Designing a nanobody against RaiA

The surface this nanobody covers is a stretch of β-strands, an adjoining loop and part of a helix on RaiA, a ribosome-associated translation inhibitor from a Gemmatimonadota bacterium. All structures and binding outcomes described here come from computer prediction, and none has been measured.

Target sequence: MKVEIVARHCELDDALREKAESIVDRWPRYDSSASHARLAFDVQGSSHTVDAQVWRDRHEPVAAKGEGGDFRAALDEVDERIRRILRKDKQKRSKHQTEPADFPG

Starting nanobody: QVQLQESGGGLVQPGGSLRLSCAASGSISSILAMGWYRQAPGKQREPVAISFSGGVIWYAEPVKGRFTISRDNAQNKVYLQMNSLKPEDTAVYYCWLQESDESPRSWGQGTQVTVSS

In silico complex, binder last:
Amino acid sequence: MKVEIVARHCELDDALREKAESIVDRWPRYDSSASHARLAFDVQGSSHTVDAQVWRDRHEPVAAKGEGGDFRAALDEVDERIRRILRKDKQKRSKHQTEPADFPG
Amino acid sequence: QVQLQESGGGLVQPGGSLRLSCAASGSISSILAMGWYRQAPGKQREPVAISFSGGVIWYAEPVKGRFTISRDNAQNKVYLQMNSLKPEDTAVYYCWLQESDESPRSWGQGTQVTVSS
């Protein structure tokens, strides 16, 4: 999966970049149509944020934002939210496909 | 619940311009993305332009340089300026919005854009 990492008003060390890349590489497990992601890291005072956008084939993109006292916390929150969105969409599609519409049984 | 109302579609000659507008109303928490999708006859709905929070803007390759997305965050509106229109741009254009977290994504009813000589 392709990932673009953007740092605004900050610098990212190698460990954080590796964590971010590892997290992003796991997202297709929840929705295999996920193909490209962009993570924007920013800091204002002590507030650290990560904005994520995830493009998917044949589906609208998803977005999430995380915030914390450091970038690891913000990134973990983004990961949790993206995973939740992707799972929720997958469950809706699976429920729709397996739901008995006009069939008695 | 969010409601989206589109306007500005129509019939235009190749090379012409149109400006689409979309207003979001209802119970809106925070907006992560607003934008435009389109669906041509016999094709799947595809993204055209998306304005993400934080000022990130994305354009589909076929429209880069010709279309410009903009937002009025105070009024929860998004606009699509479409210049140098081509017959291939003929489609129903849908406004689209994503709120924060896990909120369902919202779609407008669509506005027809037809580019024909």

Residues are numbered sequentially along each chain, without an antibody numbering scheme. At the start, the binder's CDR1 and CDR2 cover strand residues of the target, including Gln53, Trp55 and Ala63. Its framework and CDR3 meet the target's loop at Glu60 and Pro61, and CDR3 also reaches the helix at Arg84. Each trial edits the working design, the best so far, and is compared with it.

1. What happens with glycine in place of the binder's Leu32 and leucine in place of its Phe52? The variant ranks lower, and the prediction cannot place it reliably. In the starting design, Leu32 in CDR1 rests on the target's Ala63 and Ala64, while Phe52 in CDR2 covers Gln53, Trp55 and Ala63. Both edits remove nonpolar surface from the same patch, which may explain the loss.

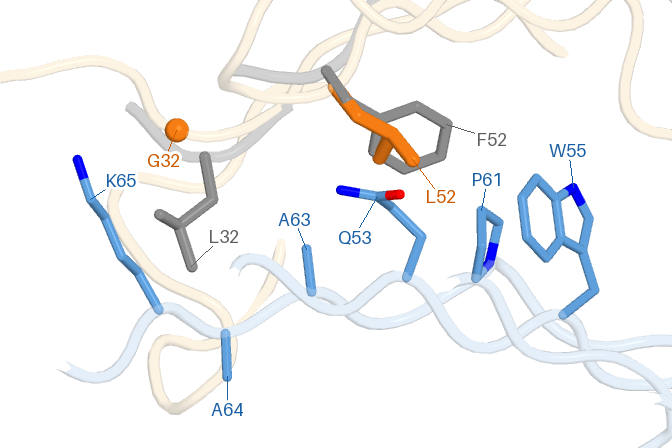
Glycine in place of Leu32 and leucine in place of Phe52, overlaid on the earlier pose near Trp55 and Ala63, with old side chains gray, new ones orange and target residues blue. In every panel, a dashed line is a polar contact in that particular model; the text counts only contacts that most of the models share.

2. How does the binder fare with aspartate in place of Ser30 and leucine in place of Phe52? The modelled interface improves, and this becomes the working design. Ser30 in CDR1 had no steady partner, whereas Asp30 forms a salt bridge with the target's Lys65. Leu52 leaves the old phenylalanine's partners for Pro61, and the pose shifts: the binder's Tyr37 gains a hydrogen bond to Glu60, its Arg45 meets Phe103, and its Trp58 leaves Trp55. The new charge pair is a plausible cause, though neither edit is tested alone.

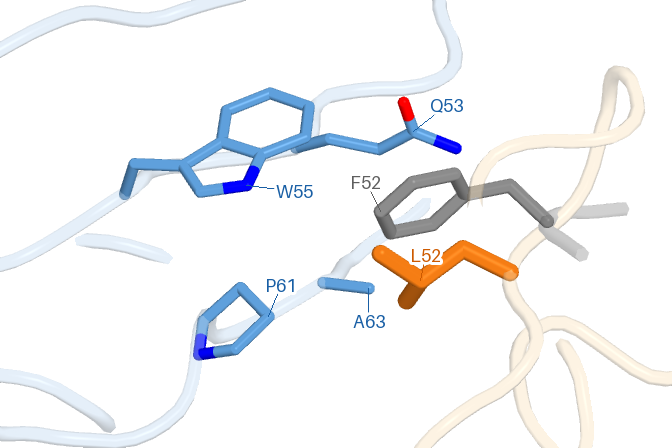
Leucine in place of Phe52, with the target's Gln53, Trp55, Pro61 and Ala63.

3. What comes of asparagine in place of the binder's Asp30, together with glycine in place of Ser100? The predicted effect is negative. Asparagine resembles aspartate but lacks its charge, and the salt bridge to the target's Lys65 fades to a faint contact. In CDR3, Ser100 also lay against Lys65, while Gly100 makes a backbone hydrogen bond to Arg81. That bond apparently does not repay the looser hold on the lysine.

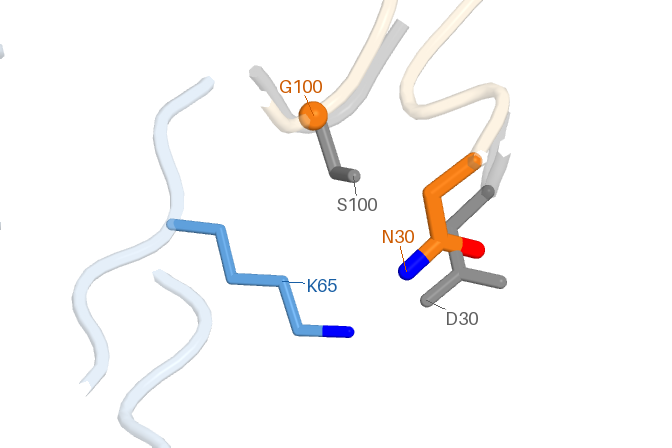
Glycine in place of Ser100 and asparagine in place of Asp30, with the target's Lys65.

4. Suppose the binder has arginine in place of Leu32 and alanine in place of Val56? It comes out far behind in the prediction, with no dependable pose. Leu32 lay across the target's Ala63, Ala64 and Lys65, and Val56 in CDR2 touched Trp55. Arginine would bring a positive charge close to the lysine, and alanine offers the tryptophan less surface. Either could be responsible.

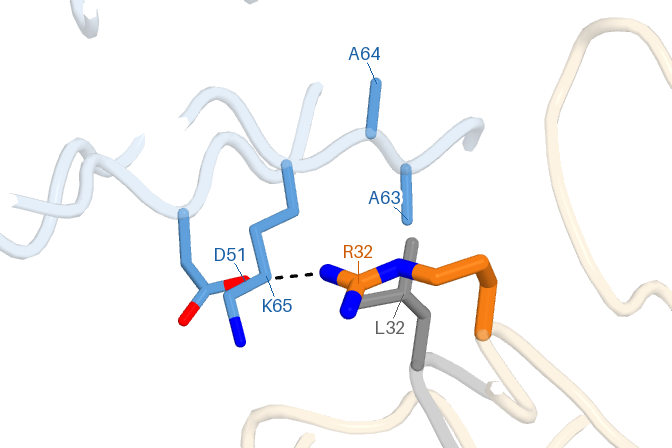
Arginine in place of Leu32, with the target's Asp51, Ala63, Ala64 and Lys65.

5. What does CDR2 make of tyrosine in place of Ser53 and phenylalanine in place of Trp58? The modelled interface deteriorates sharply, and no clear binding arrangement emerges. The backbone of the binder's Ser53 was hydrogen-bonded to the target's Gln53, and Trp58 leaned on Glu60 and Pro61. One edit adds bulk beside a strand and the other shrinks the ring covering the loop, so the cause is ambiguous.

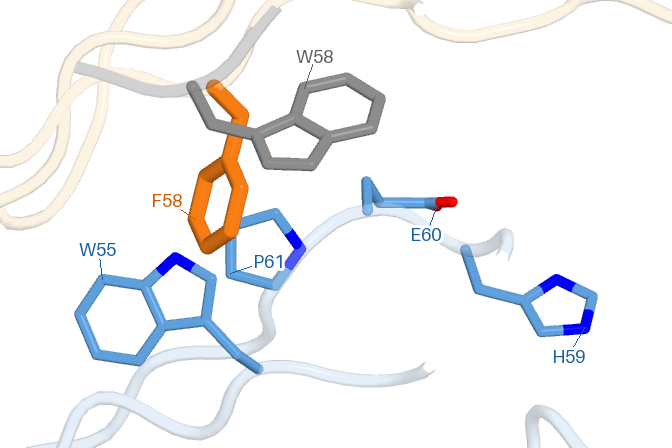
Phenylalanine in place of Trp58, overlaid on the earlier pose beside the target's Trp55, Glu60 and Pro61.

6. What about tyrosine in place of the binder's Trp58, with nothing else changed? This edit is expected to reduce affinity greatly. The working design sets its tryptophan against the target's Glu60 and Pro61, but the variant has no trustworthy pose. Aromatic rings often stack well on proline, yet tyrosine's smaller ring seems an inadequate substitute here.

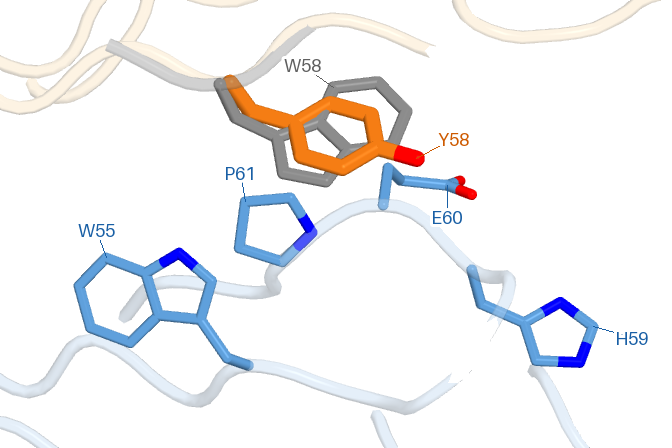
Tyrosine in place of Trp58, overlaid on the earlier pose beside the target's Trp55, Glu60 and Pro61.

7. And leucine in place of the binder's Trp58? The variant ranks much lower, and its position on the target is uncertain. Leucine is hydrophobic, but it has no broad, flat face to lay over the target's Glu60 and Pro61. Size and shape therefore appear to matter at this position.

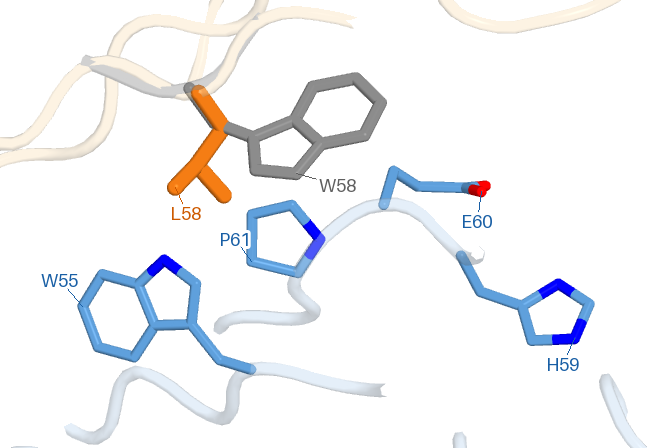
Leucine in place of Trp58, overlaid on the earlier pose beside the target's Trp55, Glu60 and Pro61.

8. What follows from phenylalanine in place of the binder's Leu52 and glycine in place of its Asp101? The pair comes out ahead in the prediction and is carried forward. Leu52 reached only the target's Pro61, while the restored ring also spans Gln53 and Ala63. Asp101 in CDR3 had no steady partner, and Gly101 just grazes Arg81. The binder's Ser53 trades its backbone bond to Gln53 for a hydrogen bond to Asp51, and Val56 gains Arg38 and Gln53. Fuller coverage of the strands may explain the gain, though glycine's flexibility could also contribute.

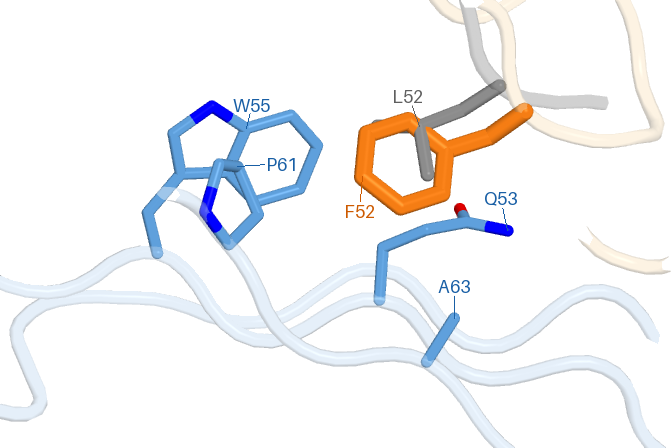
Phenylalanine in place of Leu52, with the target's Gln53, Trp55, Pro61 and Ala63.

9. How does the design respond to phenylalanine in place of Leu32 and lysine in place of Arg105? The predicted effect is strongly negative. Phe32 meets the target's Ala63 and Ala64, as leucine did. In CDR3, Lys105 settles against Phe103, where arginine only brushed Ile85, Pro104 and Gly105. However, the binder's Gln98 loses its hydrogen bond to the backbone of Ala63, and Ser100 leaves Lys65. The larger ring may be pushing CDR3 away from the strand.

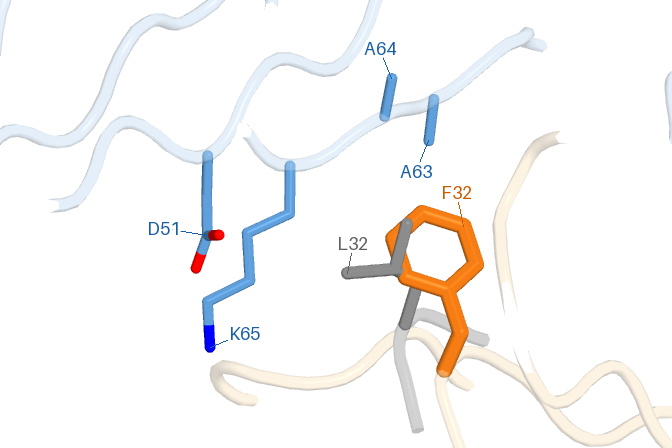
Phenylalanine in place of Leu32, with the target's Asp51, Ala63, Ala64 and Lys65.

10. What if CDR3 carries tyrosine in place of Ser100 and leucine in place of Arg105? The variant falls far behind in the prediction and finds no convincing pose. Ser100 sat against the target's Lys65, where a tyrosine may be too large. Arg105 made only glancing contacts, but replacing it removes a charge, and the two effects cannot be separated.

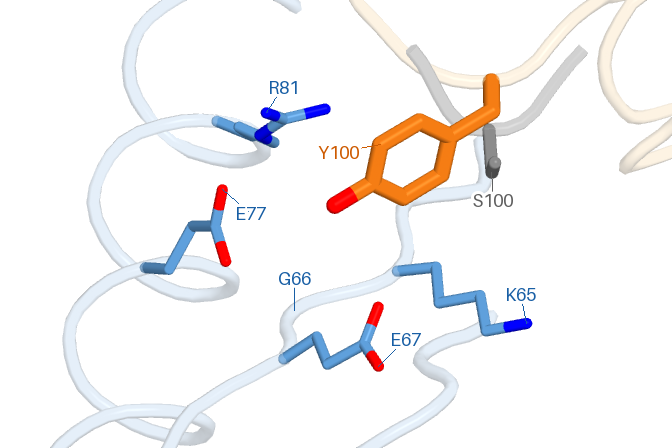
Tyrosine in place of Ser100, with the target's Lys65, Glu67, Glu77 and Arg81.

11. What is the effect of leucine in place of the binder's Gly54 and phenylalanine in place of its Gly101? The modelled interface deteriorates severely, leaving the pose unresolved. Gly54 in CDR2 skimmed the target's Arg8 and Arg38, and Gly101 skimmed Arg81. Such light contact need not mean spare room: glycine allows close approach and backbone turns that larger residues may prevent.

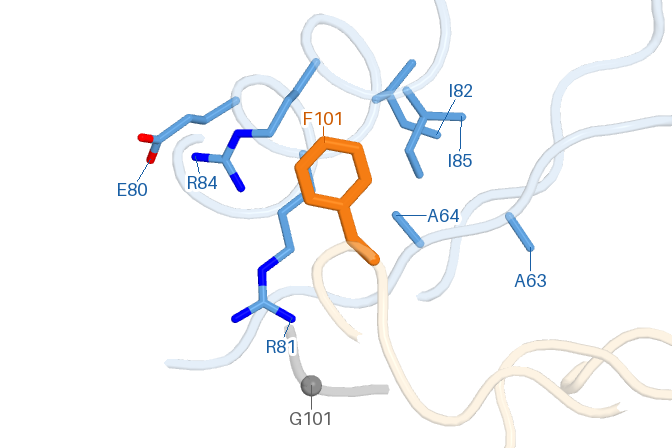
Phenylalanine in place of Gly101, overlaid on the earlier pose near the target's Arg81, Arg84 and Ile85.

12. Where do tyrosine in place of Ser53 and threonine in place of Pro104 leave the binder? It ranks much lower. Tyr53 lies against the target's Asp51 without the hydrogen bond that serine made. The binder's Pro104 in CDR3 lightly touched Gly105, and threonine has no steady partner. Its Arg105 gains a salt bridge to Asp89, but Ser100 loses Lys65. The missing hydrogen bond, or a CDR3 loosened without its proline, could account for the drop.

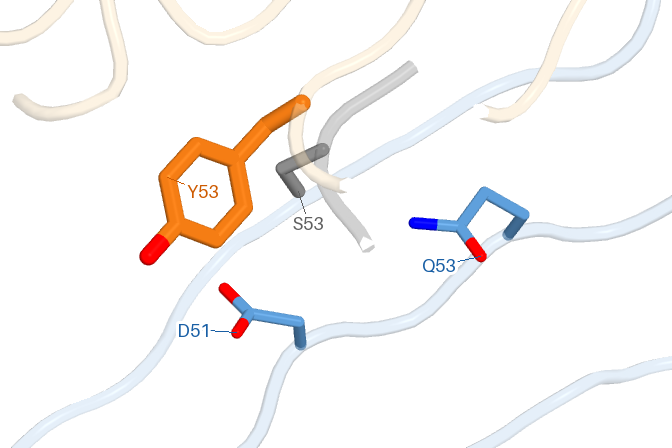
Tyrosine in place of Ser53, with the target's Asp51 and Gln53.

13. What does valine in place of the binder's Leu32 do on its own? The prediction is essentially unchanged, and the working design keeps leucine. The shorter valine only grazes the target's Ala63 and Lys65, where leucine rested on Ala63 and Ala64. This suggests that the position can give up some contact when the side chain stays aliphatic.

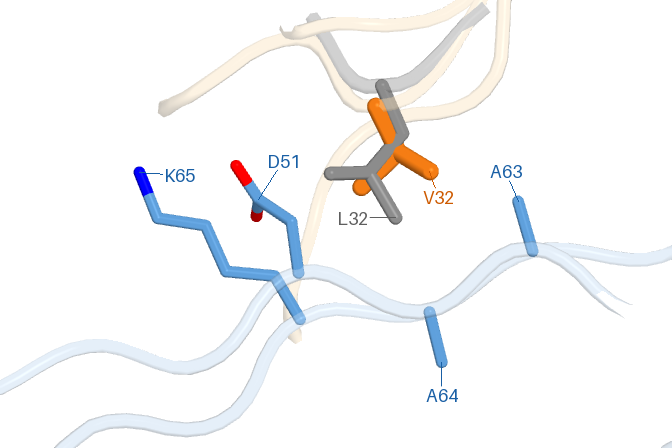
Valine in place of Leu32, with the target's Asp51, Ala63, Ala64 and Lys65.

14. What happens with phenylalanine in place of the binder's Leu32 and isoleucine in place of its Glu102? The pair is expected to reduce affinity substantially. Phe32 keeps the target's Ala63 and Ala64, while Ile102 in CDR3 touches Arg81 and gives up glutamate's salt bridge to Arg84. The links from the binder's Asp30 to Lys65, Ser53 to Asp51 and Gln98 to Ala63 also disappear. The Gln98 bond has now vanished in both trials with Phe32, which casts suspicion on the ring without isolating it.

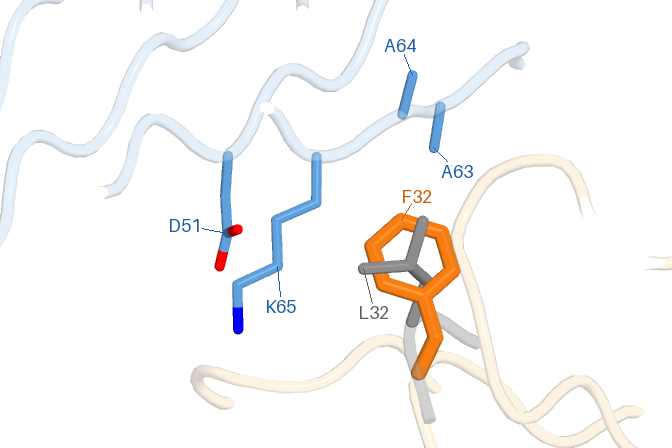
Phenylalanine in place of Leu32, with the target's Asp51, Ala63, Ala64 and Lys65.

15. How about aspartate in place of the binder's Glu102? This edit is expected to enhance affinity, and it joins the working design. Glutamate formed a salt bridge with the target's Arg84, whereas aspartate pairs with both Arg81 and Arg84. The shorter side chain seems to position the same negative charge better against this basic face of the helix, outweighing the loss of contact between the binder's Val56 and the target's Gln53.

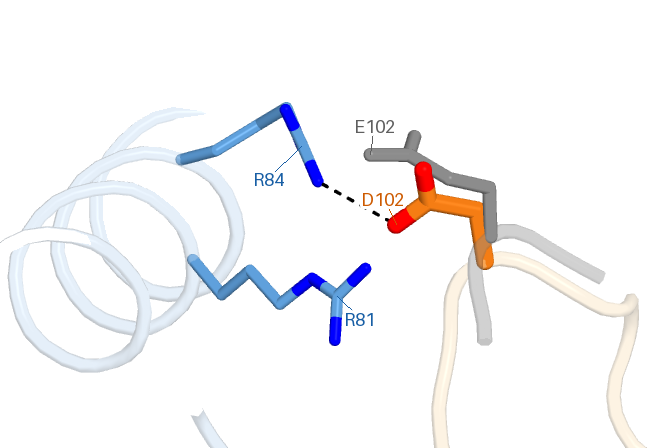
Aspartate in place of Glu102, with the target's Arg81 and Arg84.

16. What comes of asparagine in place of both Asp30 and Leu32 in CDR1? The predicted effect is heavily negative. Asn30 loses the salt bridge to the target's Lys65 and finds no steady replacement. Leu32 was resting on Ala64 and Lys65, while the polar Asn32 only skims Ala63 and Ala64. The binder's Gln98 also loses its bond to Ala63. New contacts from its Tyr37 and Arg105 to Glu60 apparently cannot offset this weaker hold on the strand.

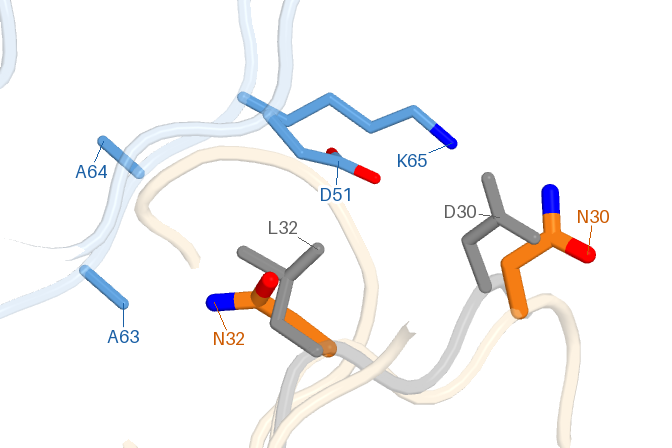
Asparagine in place of both Leu32 and Asp30, with the target's Ala63, Ala64 and Lys65.

17. How does the binder do with glutamate in place of Val56? It comes out behind in the prediction. Glu56 keeps valine's contacts with the target's Arg38 and Trp55, adds Gln53 and forms a salt bridge with Arg38. Elsewhere, the binder's Ser53 loses its hydrogen bond to Asp51, and its Trp107 leaves Phe103. The new charge pair may cost more in disturbed neighboring contacts than it returns.

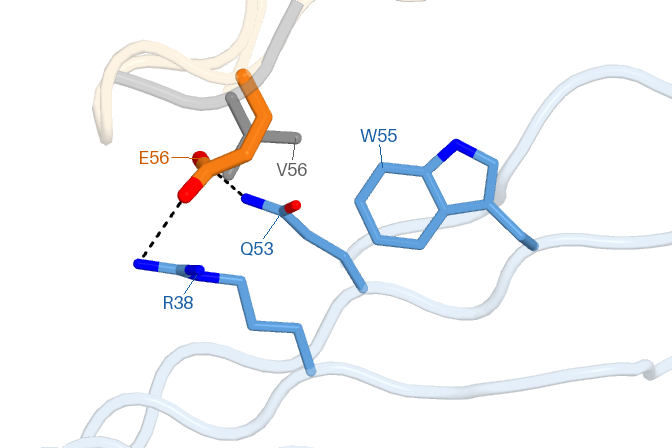
Glutamate in place of Val56, with the target's Arg38, Gln53 and Trp55.

18. What about isoleucine in place of the binder's Trp58? The variant ranks far lower, with no reliable placement on the target. Tryptophan covered the target's Glu60 and Pro61, and a compact, branched side chain probably cannot reproduce that surface. The result agrees with those for tyrosine and leucine.

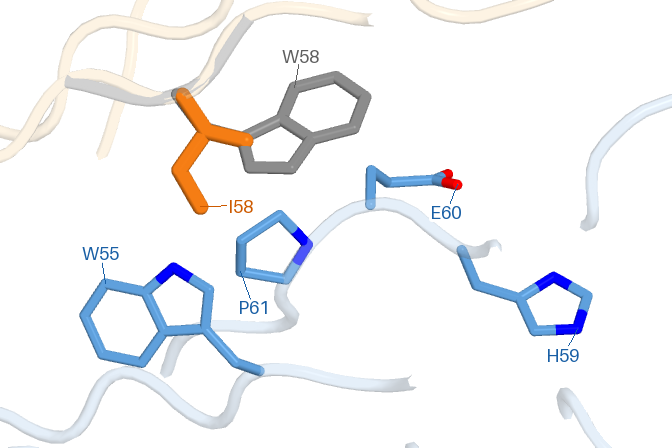
Isoleucine in place of Trp58, overlaid on the earlier pose beside the target's Trp55, Glu60 and Pro61.

19. What results from tyrosine in place of the binder's Phe52 and arginine in place of its Gly101? The modelled interface deteriorates greatly, and the pose becomes uncertain. Phe52 fitted against the target's Gln53, Pro61 and Ala63, where an added hydroxyl may lack room. Gly101 lay near Arg81, which could repel another arginine. Either edit might be the cause.

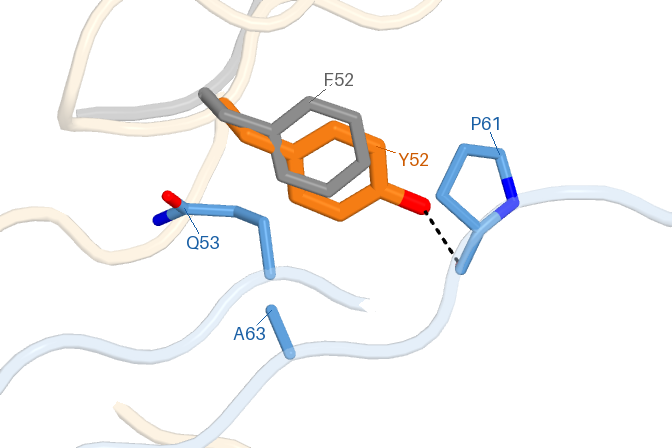
Tyrosine in place of Phe52, with the target's Gln53, Pro61 and Ala63.

The best design overall is the one from trial 15, which ranks far higher than the start and has a confidently predicted interface. It carries aspartate in place of Ser30, glycine in place of Asp101 and aspartate in place of Glu102, with position 52 back at its original phenylalanine.

Final nanobody: QVQLQESGGGLVQPGGSLRLSCAASGSISDILAMGWYRQAPGKQREPVAISFSGGVIWYAEPVKGRFTISRDNAQNKVYLQMNSLKPEDTAVYYCWLQESGDSPRSWGQGTQVTVSS

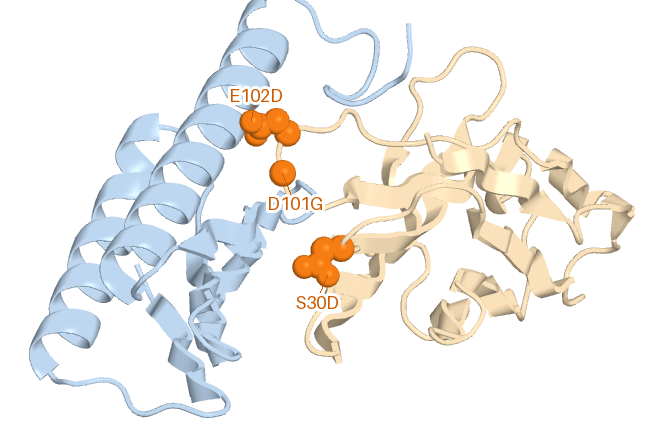
The whole final complex, with the target pale blue, the binder pale orange and the side chains that differ from the start as orange spheres.

For this target, the predictions favor a nonpolar center bordered by well-placed acidic side chains. The center uses the binder's Trp58 over the target's Glu60 and Pro61, Phe52 across Gln53, Pro61 and Ala63, and Val56 against Arg38 and Trp55. Position 32 suits leucine or valine near the strand from Ala63 to Lys65. Around this, the binder's Asp30 pairs with Lys65 and its Asp102 with Arg81 and Arg84. Hydrogen bonds run from its Ser53 to Asp51, Gln98 to the Ala63 backbone and Tyr37 to Glu60, while its framework Arg45 and Trp107 meet the target's Phe103.

The predictions argue most clearly against smaller replacements for the binder's Trp58, and also against glutamate at position 56, despite its salt bridge. With less certainty, because these edits came in pairs, they disfavor removing the charge at 30 or 102, putting glycine or an aromatic or polar residue at 32, adding a hydroxyl to Phe52, and placing bulky side chains at 53, 54, 100 or 101.